Biochemist: This site poses an awkward problem: carboxylates crowd around an exposed tryptophan and several greasy strand residues, so a binder must satisfy charge and bury hydrophobic surface at once. The target is the large ribosomal subunit protein eL31 from Thermoplasma, and the binder is a nanobody. Both are numbered sequentially along the chains shown here.

Target sequence: MADETVAQEVIINVPLRDAKASSRKRRADTAVSILRNFVSKKMKIDKGKIWIDPKVSEKIWERGREHIPSKMSVKVIKLEEGTTEIIMP

Starting nanobody: QVQLVESGGGSVQAGGSLRLSCAASGSTISDYIVGWYRQAPGKQRELVAAIGDAIQIYYADFVKGRFTISRDNAKNTVYLQMNSLKPEDTAVYYCKARRLVYGPSLRYDAYWGQGTQVTVSS

How does the starting design meet the site?

Structural biologist: First, a caution: every structure and every binding outcome we discuss is computed, not measured. In the model, binder Arg98 in CDR3 forms salt bridges with target Glu81 and Glu85, hydrogen-bonds to Thr83 and packs on Leu79. Binder Lys96 pairs with target Glu4 and Glu81. Binder Ile33, Ala50, Gln56 and Tyr58, from CDR1 and CDR2, surround target Trp51. Late in CDR3, Tyr108 and Ala110 make backbone hydrogen bonds with target Glu4 and Ala2.

Biochemist: Take p.Ala110Phe, near the end of CDR3. A methyl becomes an aromatic ring.

Structural biologist: It is predicted to be tolerated, with no real change, so the working design stays as it was. Ala110 packs on target Glu4 and shares a backbone hydrogen bond with Ala2. Phe110 packs on Asp3 and Glu4 but loses that bond, and Tyr108 loses its backbone bond with Glu4. The added ring contact may roughly offset those losses.

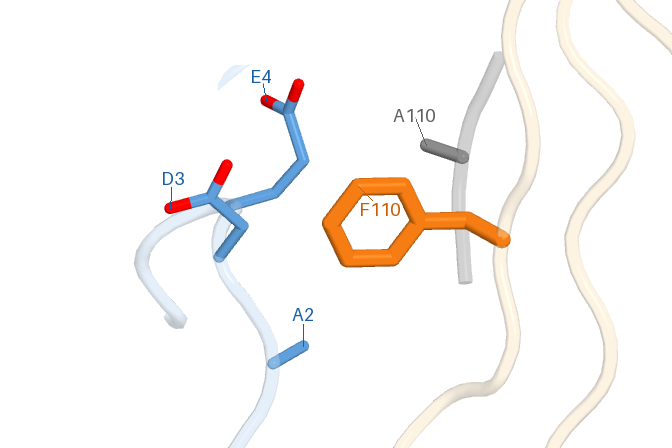
Close-up of p.Ala110Phe with target Ala2, Asp3 and Glu4; the old side chain is gray, the new one orange and the target's residues blue. Only one of the repeated predictions is pictured each time, with dashes for its possible hydrogen bonds; the text goes by what most predictions agree on, which may be fewer bonds.

Biochemist: Next, p.Arg98Ser in CDR3, a long cation swapped for a small polar side chain.

Structural biologist: Computed binding goes down by a large margin, and the mutation is dropped. Arg98 held target Glu81 and Glu85 while also reaching Leu79 and Thr83. The mutant has no reliable modelled pose, so its new contacts can't be read. The likely reason is charge: serine can't form salt bridges with the two glutamates.

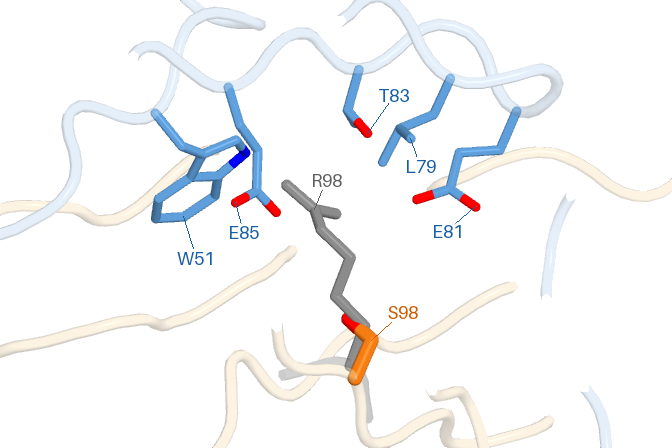
Close-up of p.Arg98Ser with target Trp51, Leu79, Glu81, Thr83 and Glu85.

Biochemist: And p.Tyr102Ser, mid-CDR3, which keeps a hydroxyl but removes the ring?

Structural biologist: This mutant is predicted to bind worse, and the working design is unchanged. Tyr102 hydrogen-bonds to target Asp53 and packs on Lys55. The model doesn't place the serine version dependably, but the smaller side chain probably gives up that packing.

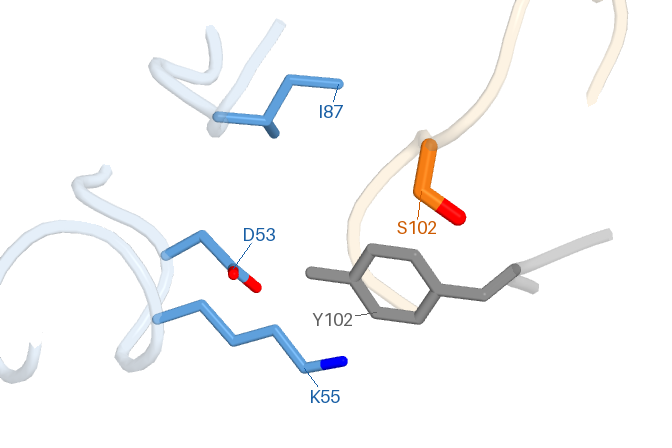
Close-up of p.Tyr102Ser, laid onto the earlier design's pose, with target Asp53, Lys55 and Ile87.

Biochemist: Now a triple, p.Ile57Val/Tyr58Trp/Leu100Tyr: two neighbours in CDR2 and one residue in CDR3.

Structural biologist: Together they are predicted to be damaging, so none is kept. Tyr58 packs on target Gly48, Lys49 and Trp51. Ile57 lightly touches Trp51, and Leu100 does the same to Asp53 and Ile87. With no trustworthy pose for the mutant, the contacts can't say which mutation is at fault.

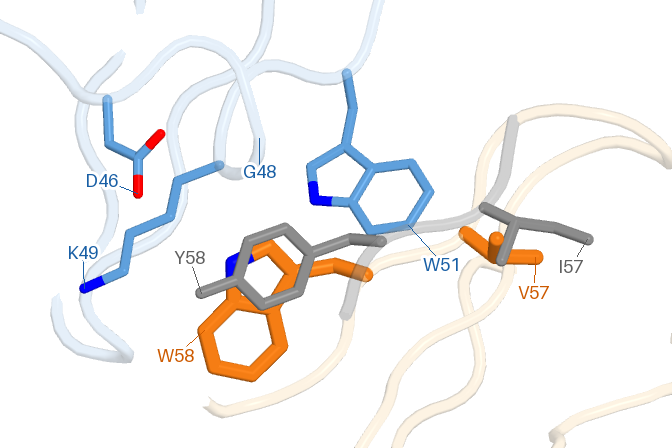
Close-up of p.Tyr58Trp and p.Ile57Val with target Asp46, Gly48, Lys49 and Trp51.

Biochemist: What about p.Ile33Arg in CDR1, putting a positive charge where there was a greasy side chain?

Structural biologist: Computed binding stays about level, and isoleucine remains. Both side chains pack on target Trp51, and Arg33 adds a salt bridge with Glu85. Elsewhere, Tyr108 and Ala110 lose their backbone bonds to Glu4 and Ala2, and Asp109 leaves Met1. The new charge pairing may simply be cancelled by those losses.

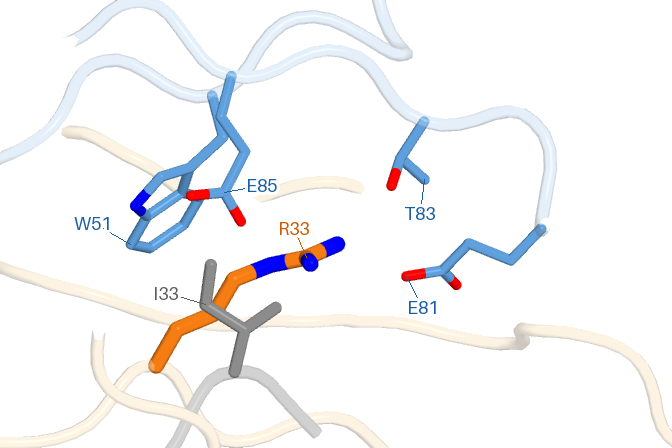
Close-up of p.Ile33Arg with target Trp51, Glu81, Thr83 and Glu85.

Biochemist: Another triple: p.Gly52Phe/Gly103Ser/Pro104Gly. One is in CDR2, the others at the tip of CDR3.

Structural biologist: That mutant is predicted to bind far better, and all three mutations go into the working design. Gly52 only grazed target Trp51, whereas Phe52 packs on Trp51 and Pro54. Residues 103 and 104 go from no steady contact to a light touch on Glu9. The pose also shifts: Leu100 now packs on Asp53 and Glu85, and Val101's backbone hydrogen-bonds to Glu85, while Tyr37 loses its bond to Glu81. A ring against a tryptophan is a plausible source of gain, but the three arrived together.

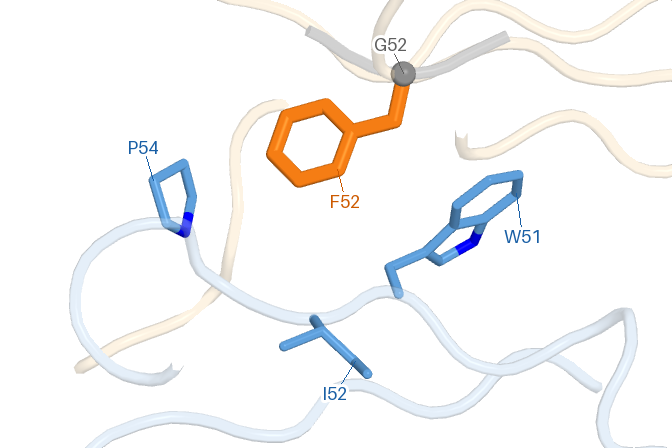
Close-up of p.Gly52Phe with target Trp51, Ile52 and Pro54.

Biochemist: On that background, p.Phe52Gln/Arg98Lys/Tyr108Ile changes one CDR2 residue and two in CDR3.

Structural biologist: Predicted binding is far worse, and the working design holds. Phe52 packed on target Trp51 and Pro54, Arg98 gripped Glu81 and Glu85, and Tyr108 hydrogen-bonded to Glu4 and Glu81. No dependable pose replaces them. Losing two aromatic rings probably hurts, though the trio can't be separated.

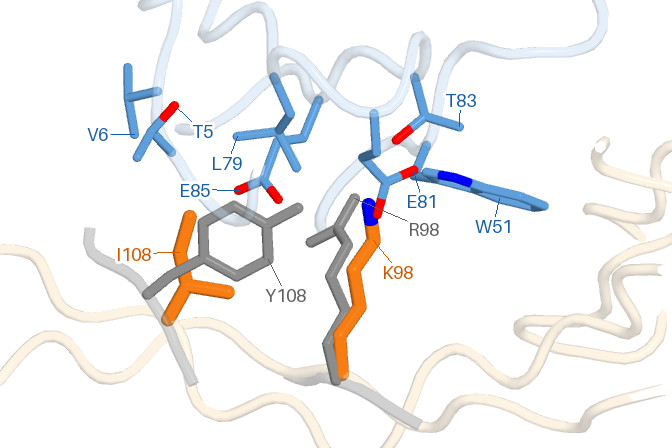
Close-up of p.Tyr108Ile and p.Arg98Lys, laid onto the earlier design's pose, with target Thr5, Val6, Trp51, Leu79, Glu81, Thr83 and Glu85.

Biochemist: Back to position 102, with p.Tyr102Lys this time.

Structural biologist: Here the mutation is predicted to be tolerated, though tyrosine stays. Tyr102 was hydrogen-bonded to target Asp53 and packed on Asp53 and Ile87; Lys102 just brushes Ile77. Neighbours may compensate: Val101 packs on Ile77 and Glu85, and Ser103 hydrogen-bonds to Glu9.

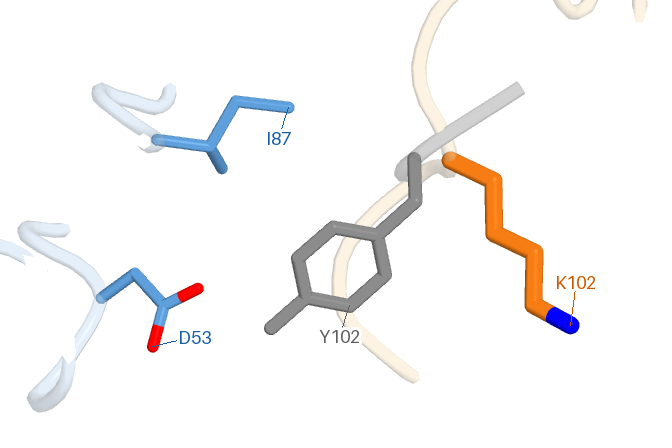
Close-up of p.Tyr102Lys with target Asp53 and Ile87.

Biochemist: p.Ser103Thr adds just one methyl at the CDR3 tip.

Structural biologist: Even so, the mutant is predicted to bind worse, and serine is retained. Ser103's faint touch on target Glu9 disappears and the pose shifts. Tyr58 leaves Trp51, and Leu100 trades Asp53 and Glu85 for Ile87. Yet Tyr37 and Arg98 gain packing on Glu81 and Glu4, so the contacts don't clearly explain the drop.

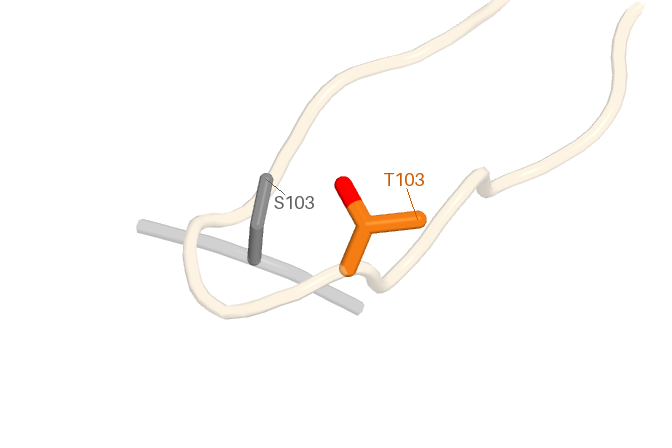
Close-up of p.Ser103Thr, with the old binder laid onto the new pose and no target residue close enough to be drawn.

Biochemist: Then p.Arg98Lys/Arg107Ser/Tyr108Arg, all in CDR3.

Structural biologist: Computed binding falls sharply, and the set is rejected. Lys98 keeps the salt bridge with target Glu85 but loses the one with Glu81, along with contacts to Leu79 and Thr83. Arg107 gives up packing on Thr5. Arg108 only skims Ala2, Asp3 and Glu4, where Tyr108 had packed and hydrogen-bonded. Positive charge near acids evidently isn't enough by itself, though blame can't be divided among the three.

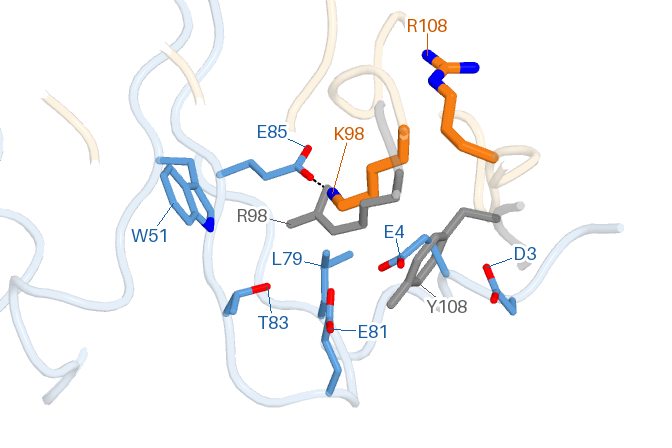
Close-up of p.Tyr108Arg and p.Arg98Lys with target Asp3, Glu4, Trp51, Leu79, Glu81, Thr83 and Glu85.

Biochemist: p.Tyr58Arg/Leu100Phe/Tyr108Met covers CDR2 and both halves of CDR3.

Structural biologist: As a set, these are predicted to be neutral, and the working design stands. Arg58 still packs on target Gly48 and Trp51 and bonds to Gly48's backbone. Phe100 spreads over Trp51, Ile52, Asp53 and Glu85. Met108 keeps only the backbone bond with Glu4, and Lys96 and Arg98 lose their salt bridges with Glu81. Wider aromatic packing may balance the lost polar contacts.

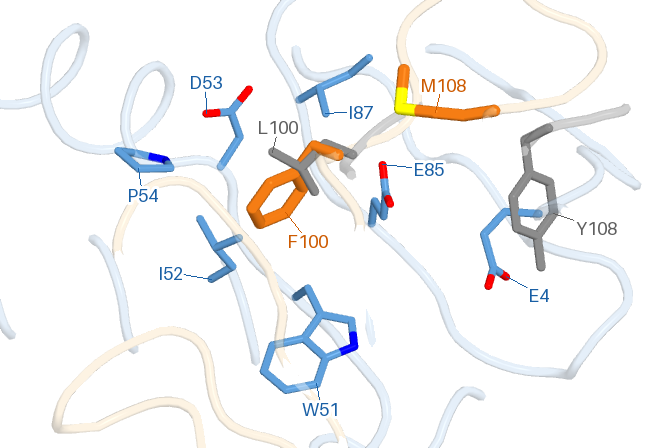
Close-up of p.Leu100Phe and p.Tyr108Met with target Glu4, Trp51, Ile52, Asp53, Pro54, Glu85 and Ile87.

Biochemist: Position 100 again, alone: p.Leu100Pro.

Structural biologist: This one is predicted to be advantageous, and Pro100 joins the working design. Leu100 packed on target Asp53 and Glu85; Pro100 packs on Trp51. A nonpolar side chain probably suits the tryptophan better than two acids. Around it, Phe52 swaps Pro54 for Lys49 and Thr83, and binder Asp53 gains a hydrogen bond to Trp51, although Ala50 and Tyr58 no longer pack there.

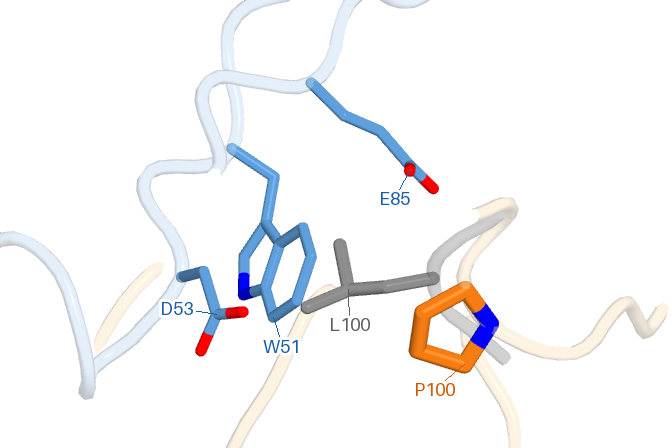
Close-up of p.Leu100Pro with target Trp51, Asp53 and Glu85.

Biochemist: p.Phe52Leu/Ser103Gly/Ala110Tyr pairs a smaller CDR2 side chain with two CDR3 changes.

Structural biologist: The mutant is predicted to bind much worse, so nothing carries over. Phe52 packed on target Lys49, Trp51 and Thr83, Ser103 lightly met Glu9 and Ile77, and Ala110 paired with Ala2. The model offers no firm pose afterwards. Loss of the ring at 52 may contribute, but this trio doesn't isolate it.

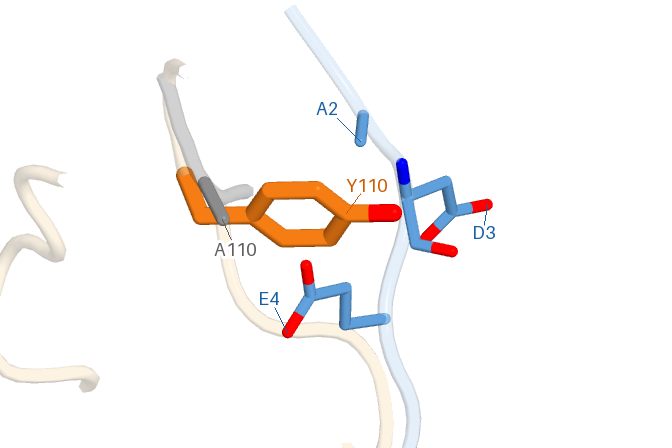
Close-up of p.Ala110Tyr, laid onto the earlier design's pose, with target Ala2, Asp3 and Glu4.

Biochemist: Three arginines at once in CDR3: p.Ser103Arg/Leu106Arg/Asp109Arg.

Structural biologist: Computed binding goes up, and all three enter the working design. Asp109 sat near target Asp3, like charge facing like; Arg109 makes a salt bridge with Asp3 and still packs on Met1. That reversal is the clearest likely reason, though not an isolated one. Arg106 keeps the backbone bond with Val6, and Arg103 merely grazes Glu9. Arg107 loses its own salt bridge with Asp3, while Tyr108 gains a bond to Glu81's backbone.

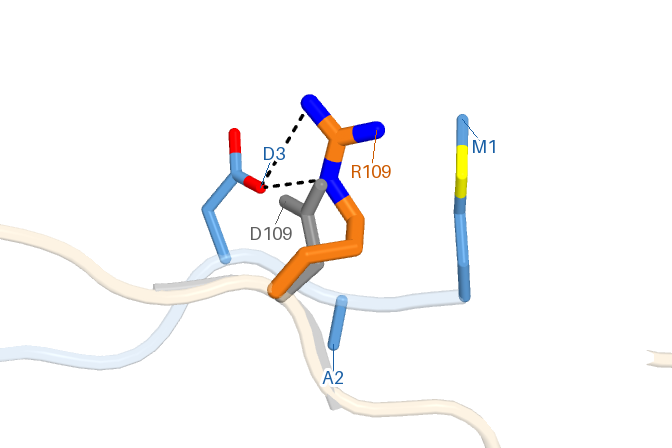
Close-up of p.Asp109Arg with target Met1, Ala2 and Asp3.

Biochemist: p.Arg98Glu/Ser105Arg/Arg109Leu moves charge around the same loop.

Structural biologist: It is predicted to be severely damaging, and the working design doesn't move. Arg98 had its salt bridges with target Glu81 and Glu85, Arg109 had one with Asp3, and Ser105 touched Val6 and Glu9 lightly. The mutant's pose is too uncertain to read. Glu98 would bring negative charge towards two glutamates, a probable but unisolated cause.

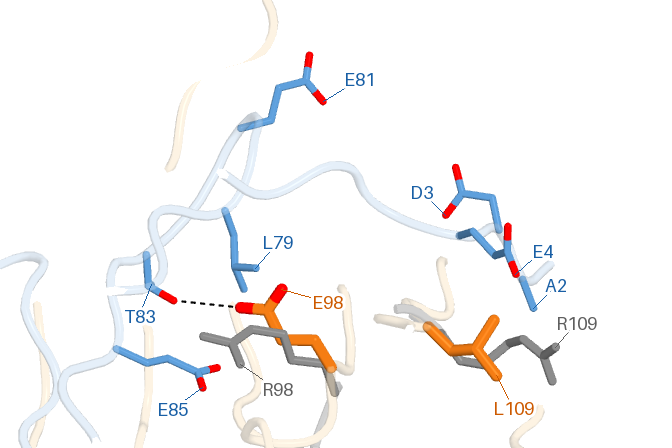
Close-up of p.Arg98Glu and p.Arg109Leu with target Ala2, Asp3, Glu4, Leu79, Glu81, Thr83 and Glu85.

Biochemist: In CDR2, p.Asp53Gly strips the side chain from binder Asp53.

Structural biologist: Predicted binding drops a long way, and aspartate stays. Its hydrogen bond to target Trp51 vanishes, since glycine has no side chain to make one. Phe52 also loses Lys49 and Thr83, and Gln56 loses Arg36. New links from Tyr37 to Glu81 and from Arg106 to Glu9 don't make up for this in the prediction.

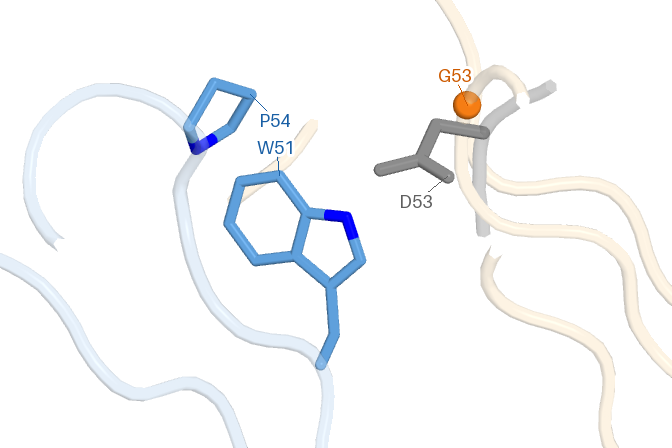
Close-up of p.Asp53Gly with target Trp51 and Pro54.

Biochemist: And p.Val101Ile/Arg106Leu/Arg109Asp, again in CDR3?

Structural biologist: The trio is predicted to bind far worse and is discarded. Ile101 and Leu106 keep their predecessors' contacts: packing on target Ile77 and Leu79 with a backbone bond to Glu85 for one, the backbone pairing with Val6 for the other. Asp109, however, loses Met1 and faces Asp3 with like charge, the likeliest problem. Arg107 recovers a salt bridge with Asp3, but Tyr108 loses its bond to Glu81's backbone.

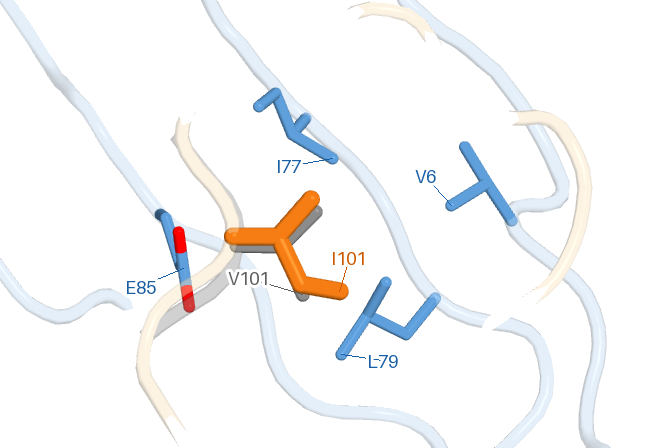
Close-up of p.Val101Ile with target Val6, Ile77, Leu79 and Glu85.

Biochemist: So which design finishes on top?

Structural biologist: The one carrying Phe52, Pro100, Arg103, Gly104, Arg106 and Arg109. It is predicted to bind far better than the starting nanobody, though whether it truly binds is unknown.

Final design: QVQLVESGGGSVQAGGSLRLSCAASGSTISDYIVGWYRQAPGKQRELVAAIFDAIQIYYADFVKGRFTISRDNAKNTVYLQMNSLKPEDTAVYYCKARRPVYRGSRRYRAYWGQGTQVTVSS

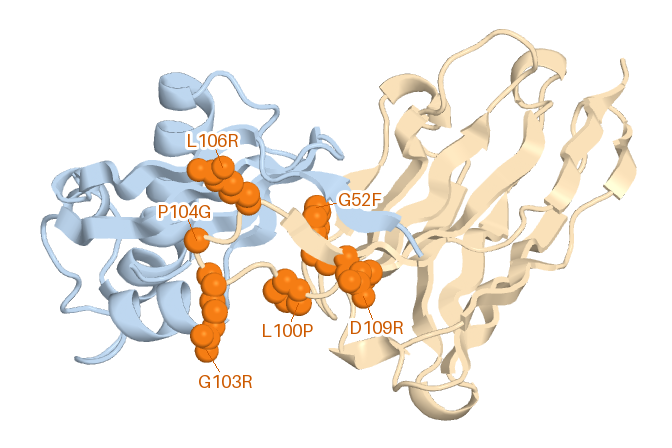
The whole final complex, with the target pale blue, the binder pale orange and the side chains that differ from the start shown as orange spheres.

Biochemist: What, then, does this target want from a binder?

Structural biologist: The predictions favor arginine at 98, facing target Glu81 and Glu85. Serine alone is costly there, and lysine and glutamate appear only in sets that fail badly. Around target Trp51, they favor an aromatic ring at 52, proline at 100 and aspartate at 53. The case for 53 and 100 rests on single mutations; that for Phe52 rests on combinations.

Near target Asp3, they favor positive charge at 109 and disfavor aspartate or leucine, again only from combined changes. Lys96, facing Glu4 and Glu81, looks suited by charge but was never varied.

Other positions are looser or depend on context. Ile33 accepts arginine. Tyr102 tolerates lysine in a later background, though serine hurts in the first. Tyr108 makes many contacts, yet methionine passes within a neutral set. At 103, even a small change can cost binding, for reasons the contacts leave open. Above all, the predictions advise against placing negative charge beside the target's acids, or giving up the contacts that cover its tryptophan.